Researcher: What is the target, and what does the starting design look like?

Modeller: The target is the NIF system FeS cluster assembly NifU N-terminal domain-containing protein from Gammaproteobacteria. NifU proteins act as scaffolds on which iron-sulfur clusters are built.

Target sequence: MGNNIATQHYSAQVEQYFRRPVLPMGRDIRGEAGSVRQGARICFAADVRNNCLRNVGFRALACPHIIAGCNRVAEQLEGAEVNALLAVAVQDLQAEFDIPIEKAGKLLIIHDALQACFADLQVNIATI

The binder is a nanobody, numbered straight along its chain rather than by an antibody scheme.

Starting design: QVQLVESGGGLVQAGGSLRLSCAVSGRSIDDFAVGWFRQAPGKEREFVATILSIEDITLYADSVKGRFTISRDTAKNMVFLQMNSLKIEDTALYYCAVIGFLVVYDPVYVEDVDYWGQGTQVTVSS

In silico complex, binder last:
């Protein structure tokens, strides 16, 4: 699979995380936020075992900065307790990846997708 | 509701060129990642190329990189696939698709396609 990322020069850390392969993602919870018009469409999903997240993954339509951020977040959340979905400091991604300030609003879409995952967990608990 | 109509397929000799068009109706192509898949006889449908409005990102399958160019015309709400240096193995039914999700270094899966066109036949002869 080839790609052409024609408009931006990205740091080595962005390239590392951006180029990570998508792993199979869990099916117990999912959360989606954003749209192409908003500059990113993001879906996170995971399994939940013993109140911990497993097989944390995502799908996205987004620029390399946001994809790198999503991969970093998935790495952080793997094996964490479910409340970690609400505790991810997406602003730390801006500094870690040197993300331009004009993309800061797109980091909030990551936050919103994680919040939707947590909300999905609450619905599943209520219905069981 | 989104509809996709492909055109521009046909018979061409190896080494030749064709330009496929995909007219999108119902919603703006700025709302989507629009791309192309193809299916050769007896094979599974495979990704060819996509373009999305986010930073004008374009992605190509390795088999077509350097020979095919995807582009879009927002005013006409159309996406195009310019196919140059065509090979016999490019023979396939070519589908326009609205892709819901993708990650740059992984295969674009048919399961991530939200809407399909009906397809246009491209036949490359020796």
């Amino acid at each position: 699979m080839g790609n052409n990322i024609a408009t931006q020069h990205y740091s080595a850390q962005v390239e590392q995380y951006f180029r990570r392969p998508v792993l199979p993602m869990g099916r117990d919870i999912r959360g989606e936020a954003g749209s192409v018009r908003q500059g990113a469409r993001i879906c996170f999903a995971a399994d939940v075992r013993n109140n911990c997240l497993r097989n944390v993954g995502f799908r996205a339509l987004a620029c390399p900065h946001i994809i790198a951020g999503c991969n970093r977040v998935a790495e952080q959340l793997e094996g964490a307790e479910v409340n970690a979905l609400l505790a991810v400091a997406v602003q730390d991604l801006q500094a870690e990846f040197d993300i331009p300030i004009e993309k800061a609003g797109k980091l909030l879409i990551i936050h919103d997708a994680l919040q939707a995952c947590f909300a999905d967990l609450q619905v599943n608990i209520a219905t069981i | 509701q989104v509809q996709l109509v492909e055109s521009g397929g046909g018979l061409v000799q190896a080494g030749g060129s064709l330009r496929l068009s995909c007219a999108v109706s119902g919603r703006s192509i700025d709302d989507f990642a629009v791309g192309w898949f193809r299916q050769a006889p007896g094979k599974e449908r495979e990704f060819v190329a996509t373009i999305l409005s986010i930073e004008d990102i374009t992605l190509y399958a390795d088999s077509v990189k350097g020979r095919f160019t995807i582009s879009r015309d927002t005013a006409k709400n159309m996406v195009f696939l310019q196919m140059n240096s065509l090979k016999i193995e490019d023979t396939a039914l070519y589908y326009c698709a609205v892709i819901g999700f993708l990650v740059v270094y992984d295969p674009v899966y048919v399961e991530d396609v939200d809407y399909w066109g009906q397809g246009t036949q491209v036949t490359v002869s020796s």

Everything here, structures and binding outcomes alike, is computed by a model, and nothing has been measured.

Researcher: How does the starting design sit?

Modeller: Its CDR3 lies along the target's strands. Binder F101 rests against target residues including R41, C43, R59 and A60, while L102 pairs backbone to backbone with A60. CDR2 covers a neighbouring patch, with I54 against V36, G39, A62 and C63. Acidic binder residues face basic target ones: D31 with R37, E55 with K103, D112 with R59 and D114 with R41. This is the first template.

Researcher: Take I54L+E55D+V104N+Y105M. I54 and E55 have the contacts just described, and E55 also hydrogen-bonds to target Y10. V104 sits against F18, and Y105 against F18 and R19, with a hydrogen bond to R19. If the binder carried these mutations, would its binding to the target get stronger?

Modeller: No, the prediction is that it would weaken instead, so the template stays. L54 keeps only G39, and D55 holds K103 and Y10 but leaves C63. N104's side chain now hydrogen-bonds to the backbone of R20, while M105 keeps F18 and loses R19. Methionine cannot replace tyrosine's hydroxyl, which may contribute, but four mutations came together and none can be blamed alone.

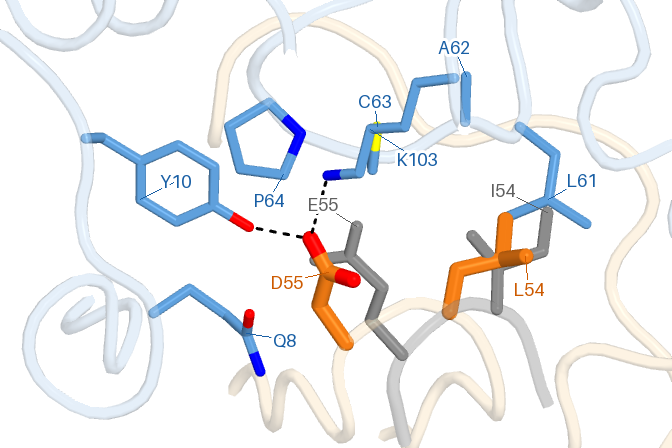
Close-up of I54L and E55D, old side chains gray, new ones orange and target residues blue, including G39's neighbours L61, A62 and C63 along with K103. Each close-up shows one of several predicted models, with close polar atoms joined by dashes; the description keeps to bonds found in a majority of the models.

Researcher: Next, F101G+P107Y. F101 covers E32, R41, I42, C43, R59 and A60, and P107 only grazes M1. Will this pair let the binder engage the target more strongly?

Modeller: No, less strongly, by prediction, and the template is kept. The model gives no trustworthy placement for either new residue, so their contacts can't be read. Glycine has no side chain to fill the space under the phenylalanine, a likely handicap, though the pair doesn't separate the two effects.

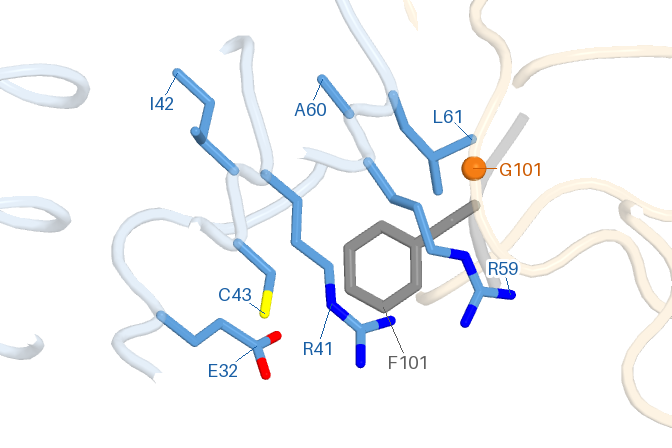
Close-up of F101G with target residues including R41, C43, R59 and A60.

Researcher: Then F101G by itself, on the same template. Might this variant be expected to bind the target more poorly?

Modeller: Yes, much poorer binding is expected, and the template doesn't change. G101 again has no reliable placement. With only one mutation, the loss belongs to F101G, and the missing aromatic bulk is the probable cause.

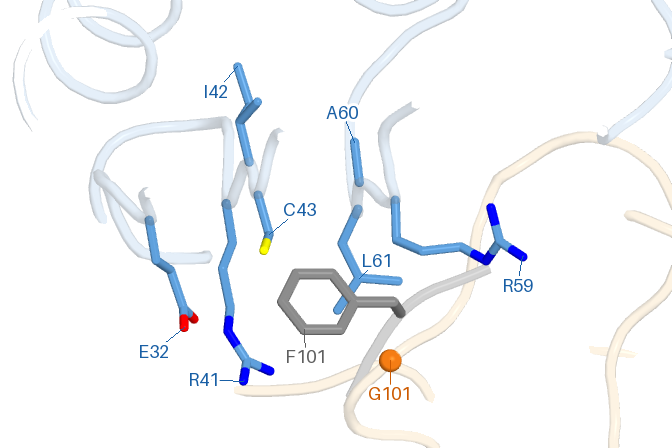
Close-up of F101G alone, with target residues including E32, R41, R59 and A60.

Researcher: Now L102I+V104N+E111D+D112E. L102 pairs with A60 through its backbone and sits against L61; V104 touches F18; E111 has no steady contact; D112 forms a salt bridge with R59. Does this variant weaken or strengthen binding to the target?

Modeller: It strengthens it, in the prediction, and all four mutations enter the template. I102 and E112 keep the contacts of the residues they replace, and D111 still touches nothing steadily. N104's side chain hydrogen-bonds to the backbone of R20, which suits a polar residue better than valine. Nearby, Y105 gains P64 and a side-chain hydrogen bond to the backbone of A62, while E55 loses Y10. Which mutation matters most is unresolved.

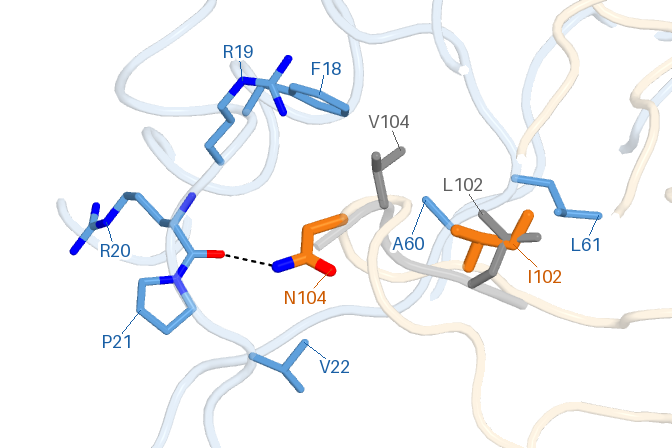
Close-up of L102I and V104N with target residues including F18, R20, A60 and L61.

Researcher: On this new template, F101 touches R41, C43, R59 and A60. After F101G, does the binder attach to the target better than before?

Modeller: No, it is predicted to attach less well, and the template holds. G101 only brushes A60 and L61. The likely reason is the same as before: the aromatic surface is gone and nothing takes its place.

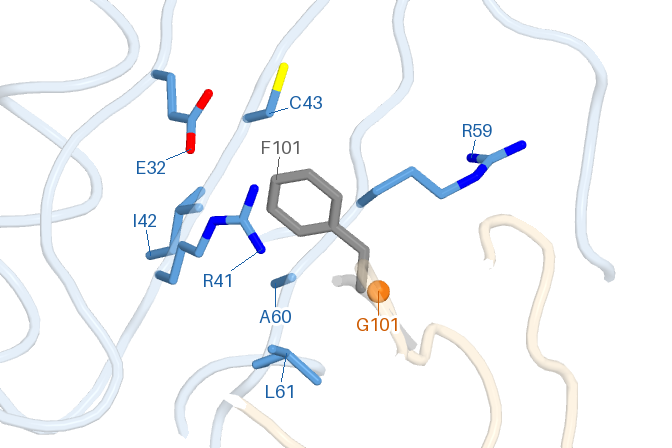
Close-up of F101G on the newer template, with target residues including R41, C43, R59 and A60.

Researcher: What about S53A+I54L? S53 just grazes V36, and I54 sits against V36, G39 and L61. Would that be a gain or a loss for binding to the target?

Modeller: A loss, by prediction, so neither mutation is kept. A53 grazes V36 much as serine did, but L54 keeps only G39. Leucine is as greasy as isoleucine yet shaped differently, and it may fit this small patch less well. The pairing with S53A leaves that open.

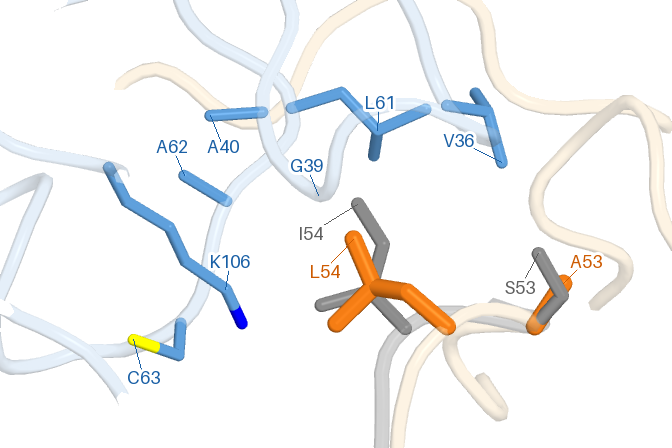
Close-up of S53A and I54L with target residues including V36, G39 and L61.

Researcher: Consider V103T. V103 lies against V22 and R59. If the binder carried it, would its binding to the target get stronger?

Modeller: Yes, it is predicted to get stronger, and T103 joins the template. T103 keeps V22 and R59, adds F58, and bonds to A60 twice: backbone to backbone, and from its side chain to A60's backbone. Threonine's hydroxyl can make that second bond and valine's side chain cannot, which probably explains the gain.

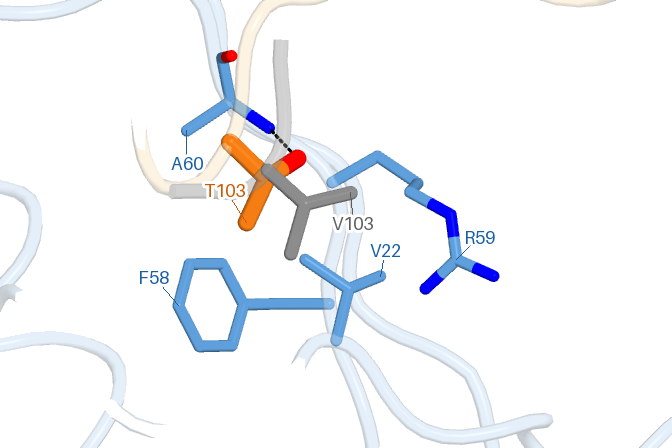
Close-up of V103T with target residues V22, F58, R59 and A60.

Researcher: Now I57Y, where I57 nestles against I5 and C63. Will it let the binder engage the target more strongly?

Modeller: No, far less strongly, according to the prediction, and isoleucine stays. Y57 makes no steady contact, and its neighbours suffer too: T58 loses its backbone pairing with N4, L59 leaves N3, and Y60 drops its backbone hydrogen bond to N3. Tyrosine is probably too large for this spot.

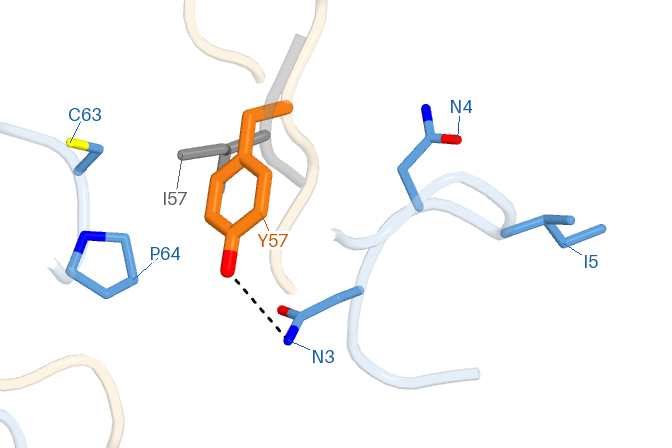
Close-up of I57Y with target residues including N3, N4, I5 and C63.

Researcher: Then L59N+G100V+N104F+Y105L. L59 rests on N3, and G100's backbone hydrogen-bonds to R41. N104 bonds to R20's backbone and touches V22. Y105 now sits among I5, F18, P64 and I67, with its side chain bonded to A62's backbone. Might this variant be expected to bind the target more poorly?

Modeller: Yes, much poorer binding is expected, and the template is unchanged. The model has no pose it can stand behind, so no new contacts can be described. Two of the mutations, N104F and Y105L, remove polar groups that were hydrogen-bonding, a plausible part of the damage, but the four can't be told apart.

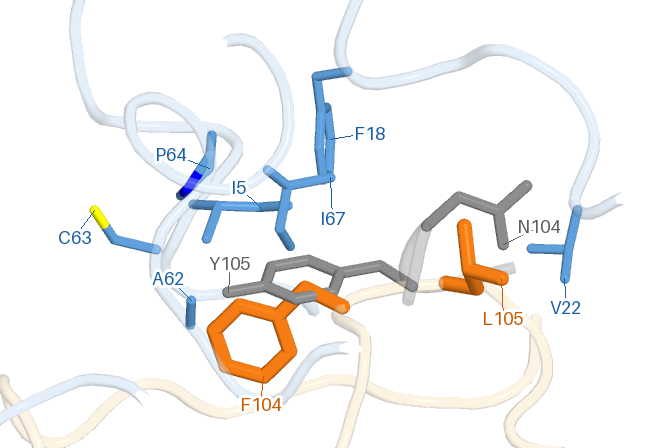
Close-up of N104F and Y105L, the variant laid onto the earlier design's pose, with target residues including F18, V22, A62 and P64.

Researcher: Next is E55W+E112W. E55 touches C63 and forms salt bridges with K103 and K106, and E112 forms one with R59. Does this variant weaken or strengthen binding to the target?

Modeller: It weakens it greatly, in the prediction, and both glutamates stay. W55 finds G39, L61 and A62, but W112 has no steady contact, and I54 loses G39 and L61. Tryptophan carries no charge to answer the lysines or the arginine, so the lost salt bridges are the likeliest cause.

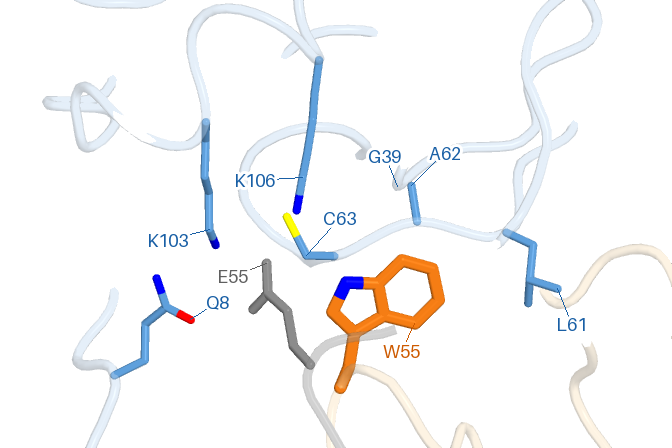
Close-up of E55W with target residues including G39, L61, K103 and K106.

Researcher: And E55D+T58I+Y105G+E112D? E55, Y105 and E112 have the contacts already given, and T58 pairs backbone to backbone with N4. After these mutations, does the binder attach to the target better than before?

Modeller: No, it is predicted to attach far less well, and none is adopted. D55 keeps C63 and K103 but loses K106, and D112 still bridges R59. I58 merely skims N3 and N4, and G105 has little left beyond a light touch on F18. Losing tyrosine's whole side chain at 105 is probably costly, although the set doesn't isolate it.

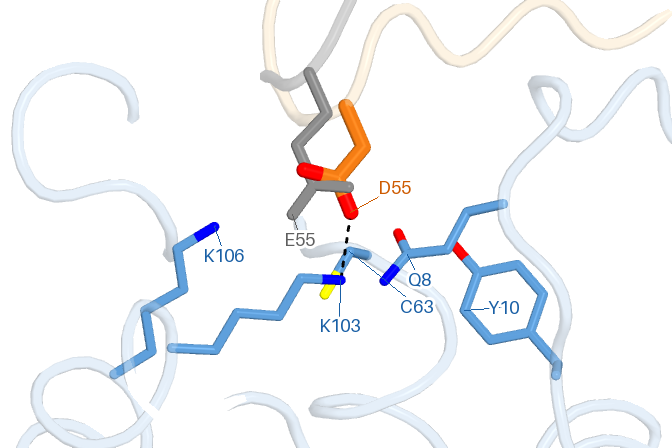
Close-up of E55D with target residues including C63, K103 and K106.

Researcher: Now P107Y+Y109L. Neither P107 nor Y109 has a steady contact in the current template. Would this be a gain or a loss for binding to the target?

Modeller: A gain, by prediction, and both mutations are carried forward. Y107 sits against V22, and its side chain hydrogen-bonds to V22's backbone. L109 still touches nothing steadily. D106 also picks up a salt bridge with R19, while I54 gives up V36. Tyrosine offers both an aromatic ring and a hydroxyl where proline had neither, so P107Y is the more likely source, but the two weren't separated.

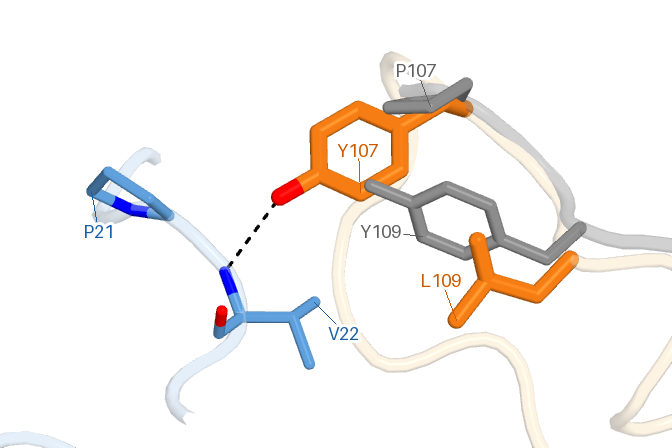
Close-up of P107Y and Y109L with target residues P21 and V22.

Researcher: Take V34M+T103V+Y105M+Y107G. V34 has no steady contact; T103, Y105 and Y107 have the contacts described. If the binder carried all four, would its binding to the target get stronger?

Modeller: No, it is predicted to weaken greatly instead, so the template stands. M34 remains without contact. V103 keeps V22 and R59 but loses F58 and both bonds to A60. M105 holds its greasy neighbours without the bond to A62, and G107 touches nothing steadily. Three side chains that were hydrogen-bonding are replaced by ones that can't, which fits the size of the loss.

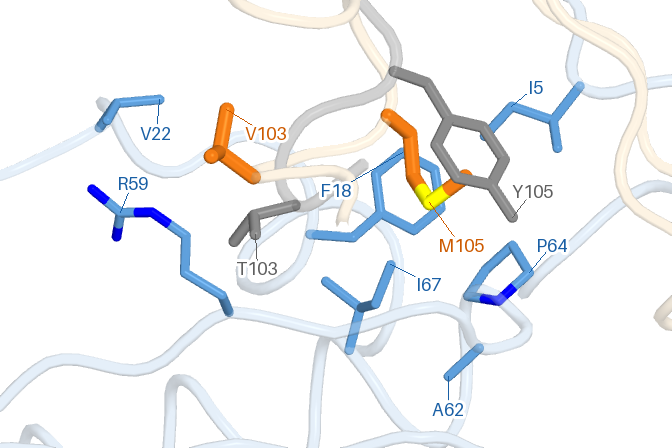
Close-up of T103V and Y105M with target residues including V22, R59, A62 and P64.

Researcher: Next, S28R+I102L+D106T+E112D. S28 only skims R37, I102 pairs with A60 and touches L61, and D106 and E112 form salt bridges with R19 and R59. Will this variant let the binder engage the target more strongly?

Modeller: No, far less strongly, the prediction says, and nothing is adopted. L102 and D112 keep the contacts of the residues they replace, so the contacts don't show a fault there. R28 has no steady contact, T106 loses R19, and Y107 comes away from V22. Putting a positive charge near R37 and removing a negative one opposite R19 may both hurt.

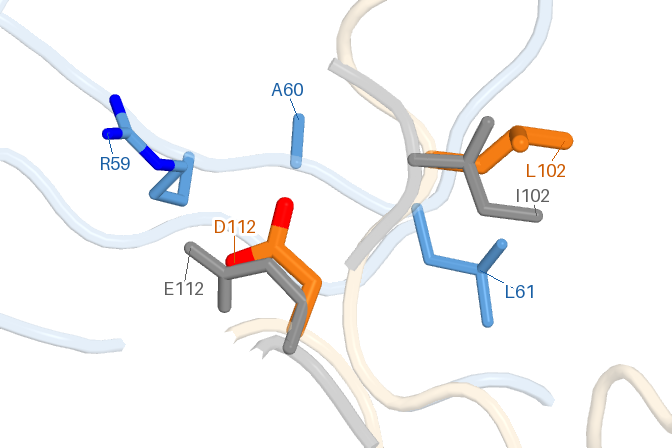
Close-up of I102L and E112D with target residues R59, A60 and L61.

Researcher: Then I57V+I99L+Y105F+E112R. I57 rests on I5 and C63, I99 grazes L61, and Y105 and E112 are as before. Might this variant be expected to bind the target more poorly?

Modeller: Yes, much poorer binding is expected, and the template is retained. There is no dependable pose, so the new contacts are unknown. E112R sets a positive charge where a negative one faced R59, and that repulsion is a reasonable suspect, though only one of four.

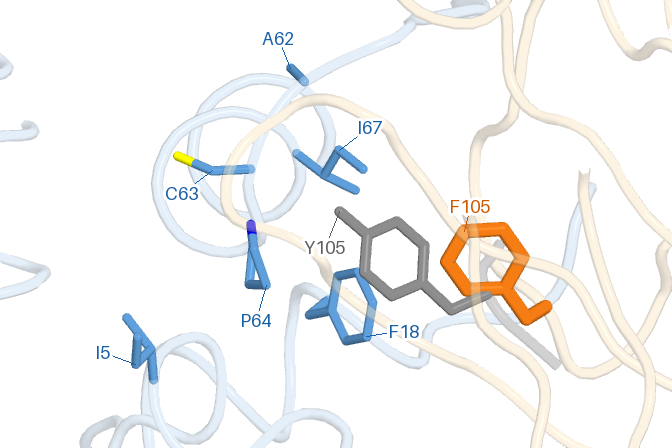
Close-up of Y105F with target residues including I5, F18, A62 and P64.

Researcher: Last in hand is D56E, where D56 makes only slight contact with N4. Does it weaken or strengthen binding to the target?

Modeller: Neither; predicted binding is steady, and D56 is left in place. E56 shows a hydrogen bond to N4, but from its backbone, and I54 touches V36 again. Both residues carry the same charge, so a small difference is unsurprising.

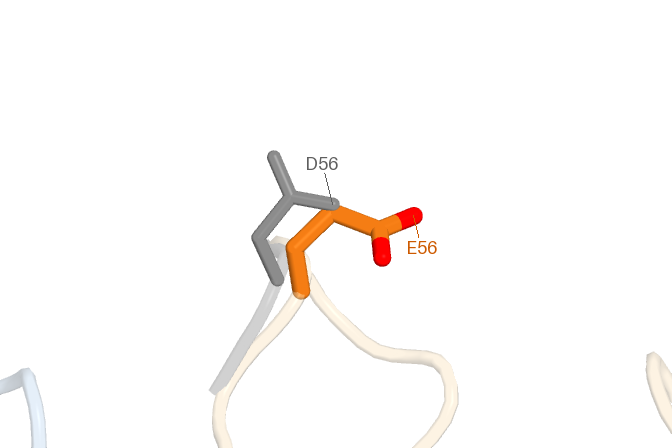
Close-up of D56E, with no target residue close enough to be drawn.

Researcher: Which design stands as the overall best?

Modeller: The template that took in P107Y+Y109L. It differs from the start by L102I, V103T, V104N, P107Y, Y109L, E111D and D112E, and it is predicted to bind far better than the start, with a confidently modelled interface.

Final design: QVQLVESGGGLVQAGGSLRLSCAVSGRSIDDFAVGWFRQAPGKEREFVATILSIEDITLYADSVKGRFTISRDTAKNMVFLQMNSLKIEDTALYYCAVIGFITNYDYVLVDEVDYWGQGTQVTVSS

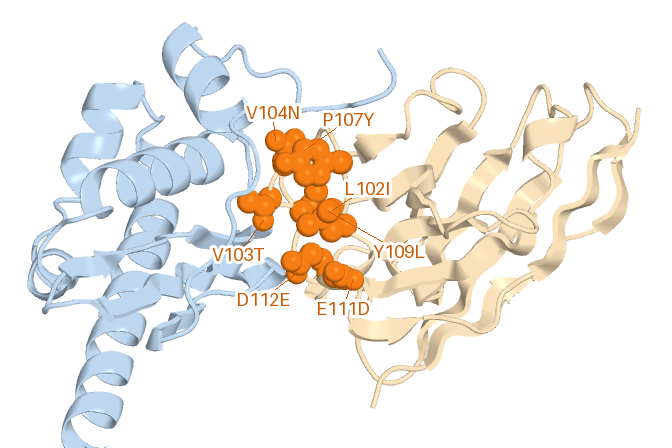
The whole final complex, target pale blue and binder pale orange, with the side chains that differ from the start as orange spheres.

Researcher: So what does this target want from a binder?

Modeller: The predictions favor a CDR3 that lies along the strands and offers a specific side chain at each point. Position 101 needs a large aromatic against R41, C43, R59 and A60; glycine loses there every time, including alone. Position 103 favors threonine, which bonds to A60's backbone as well as touching V22 and F58. At 105, tyrosine looks best, combining greasy contact with a bond to A62; methionine, leucine, glycine and phenylalanine all appear in losing variants, though always with other mutations. Tyrosine at 107 is promising against V22, and asparagine at 104 can reach R20's backbone, but neither is proven alone.

In CDR2, position 57 wants a compact greasy residue such as isoleucine, since tyrosine alone is very costly. Isoleucine also looks preferable to leucine at 54, with less certainty.

The target's basic residues call for acids: 55 for K103 and K106, 106 for R19, and 112 for R59. Aspartate and glutamate both hold R59, so the choice between them is unsettled. D31 and D114 appear to do the same for R37 and R41, but neither was varied. The things to avoid are emptying position 101, crowding 57, and replacing the acids with neutral or positive residues.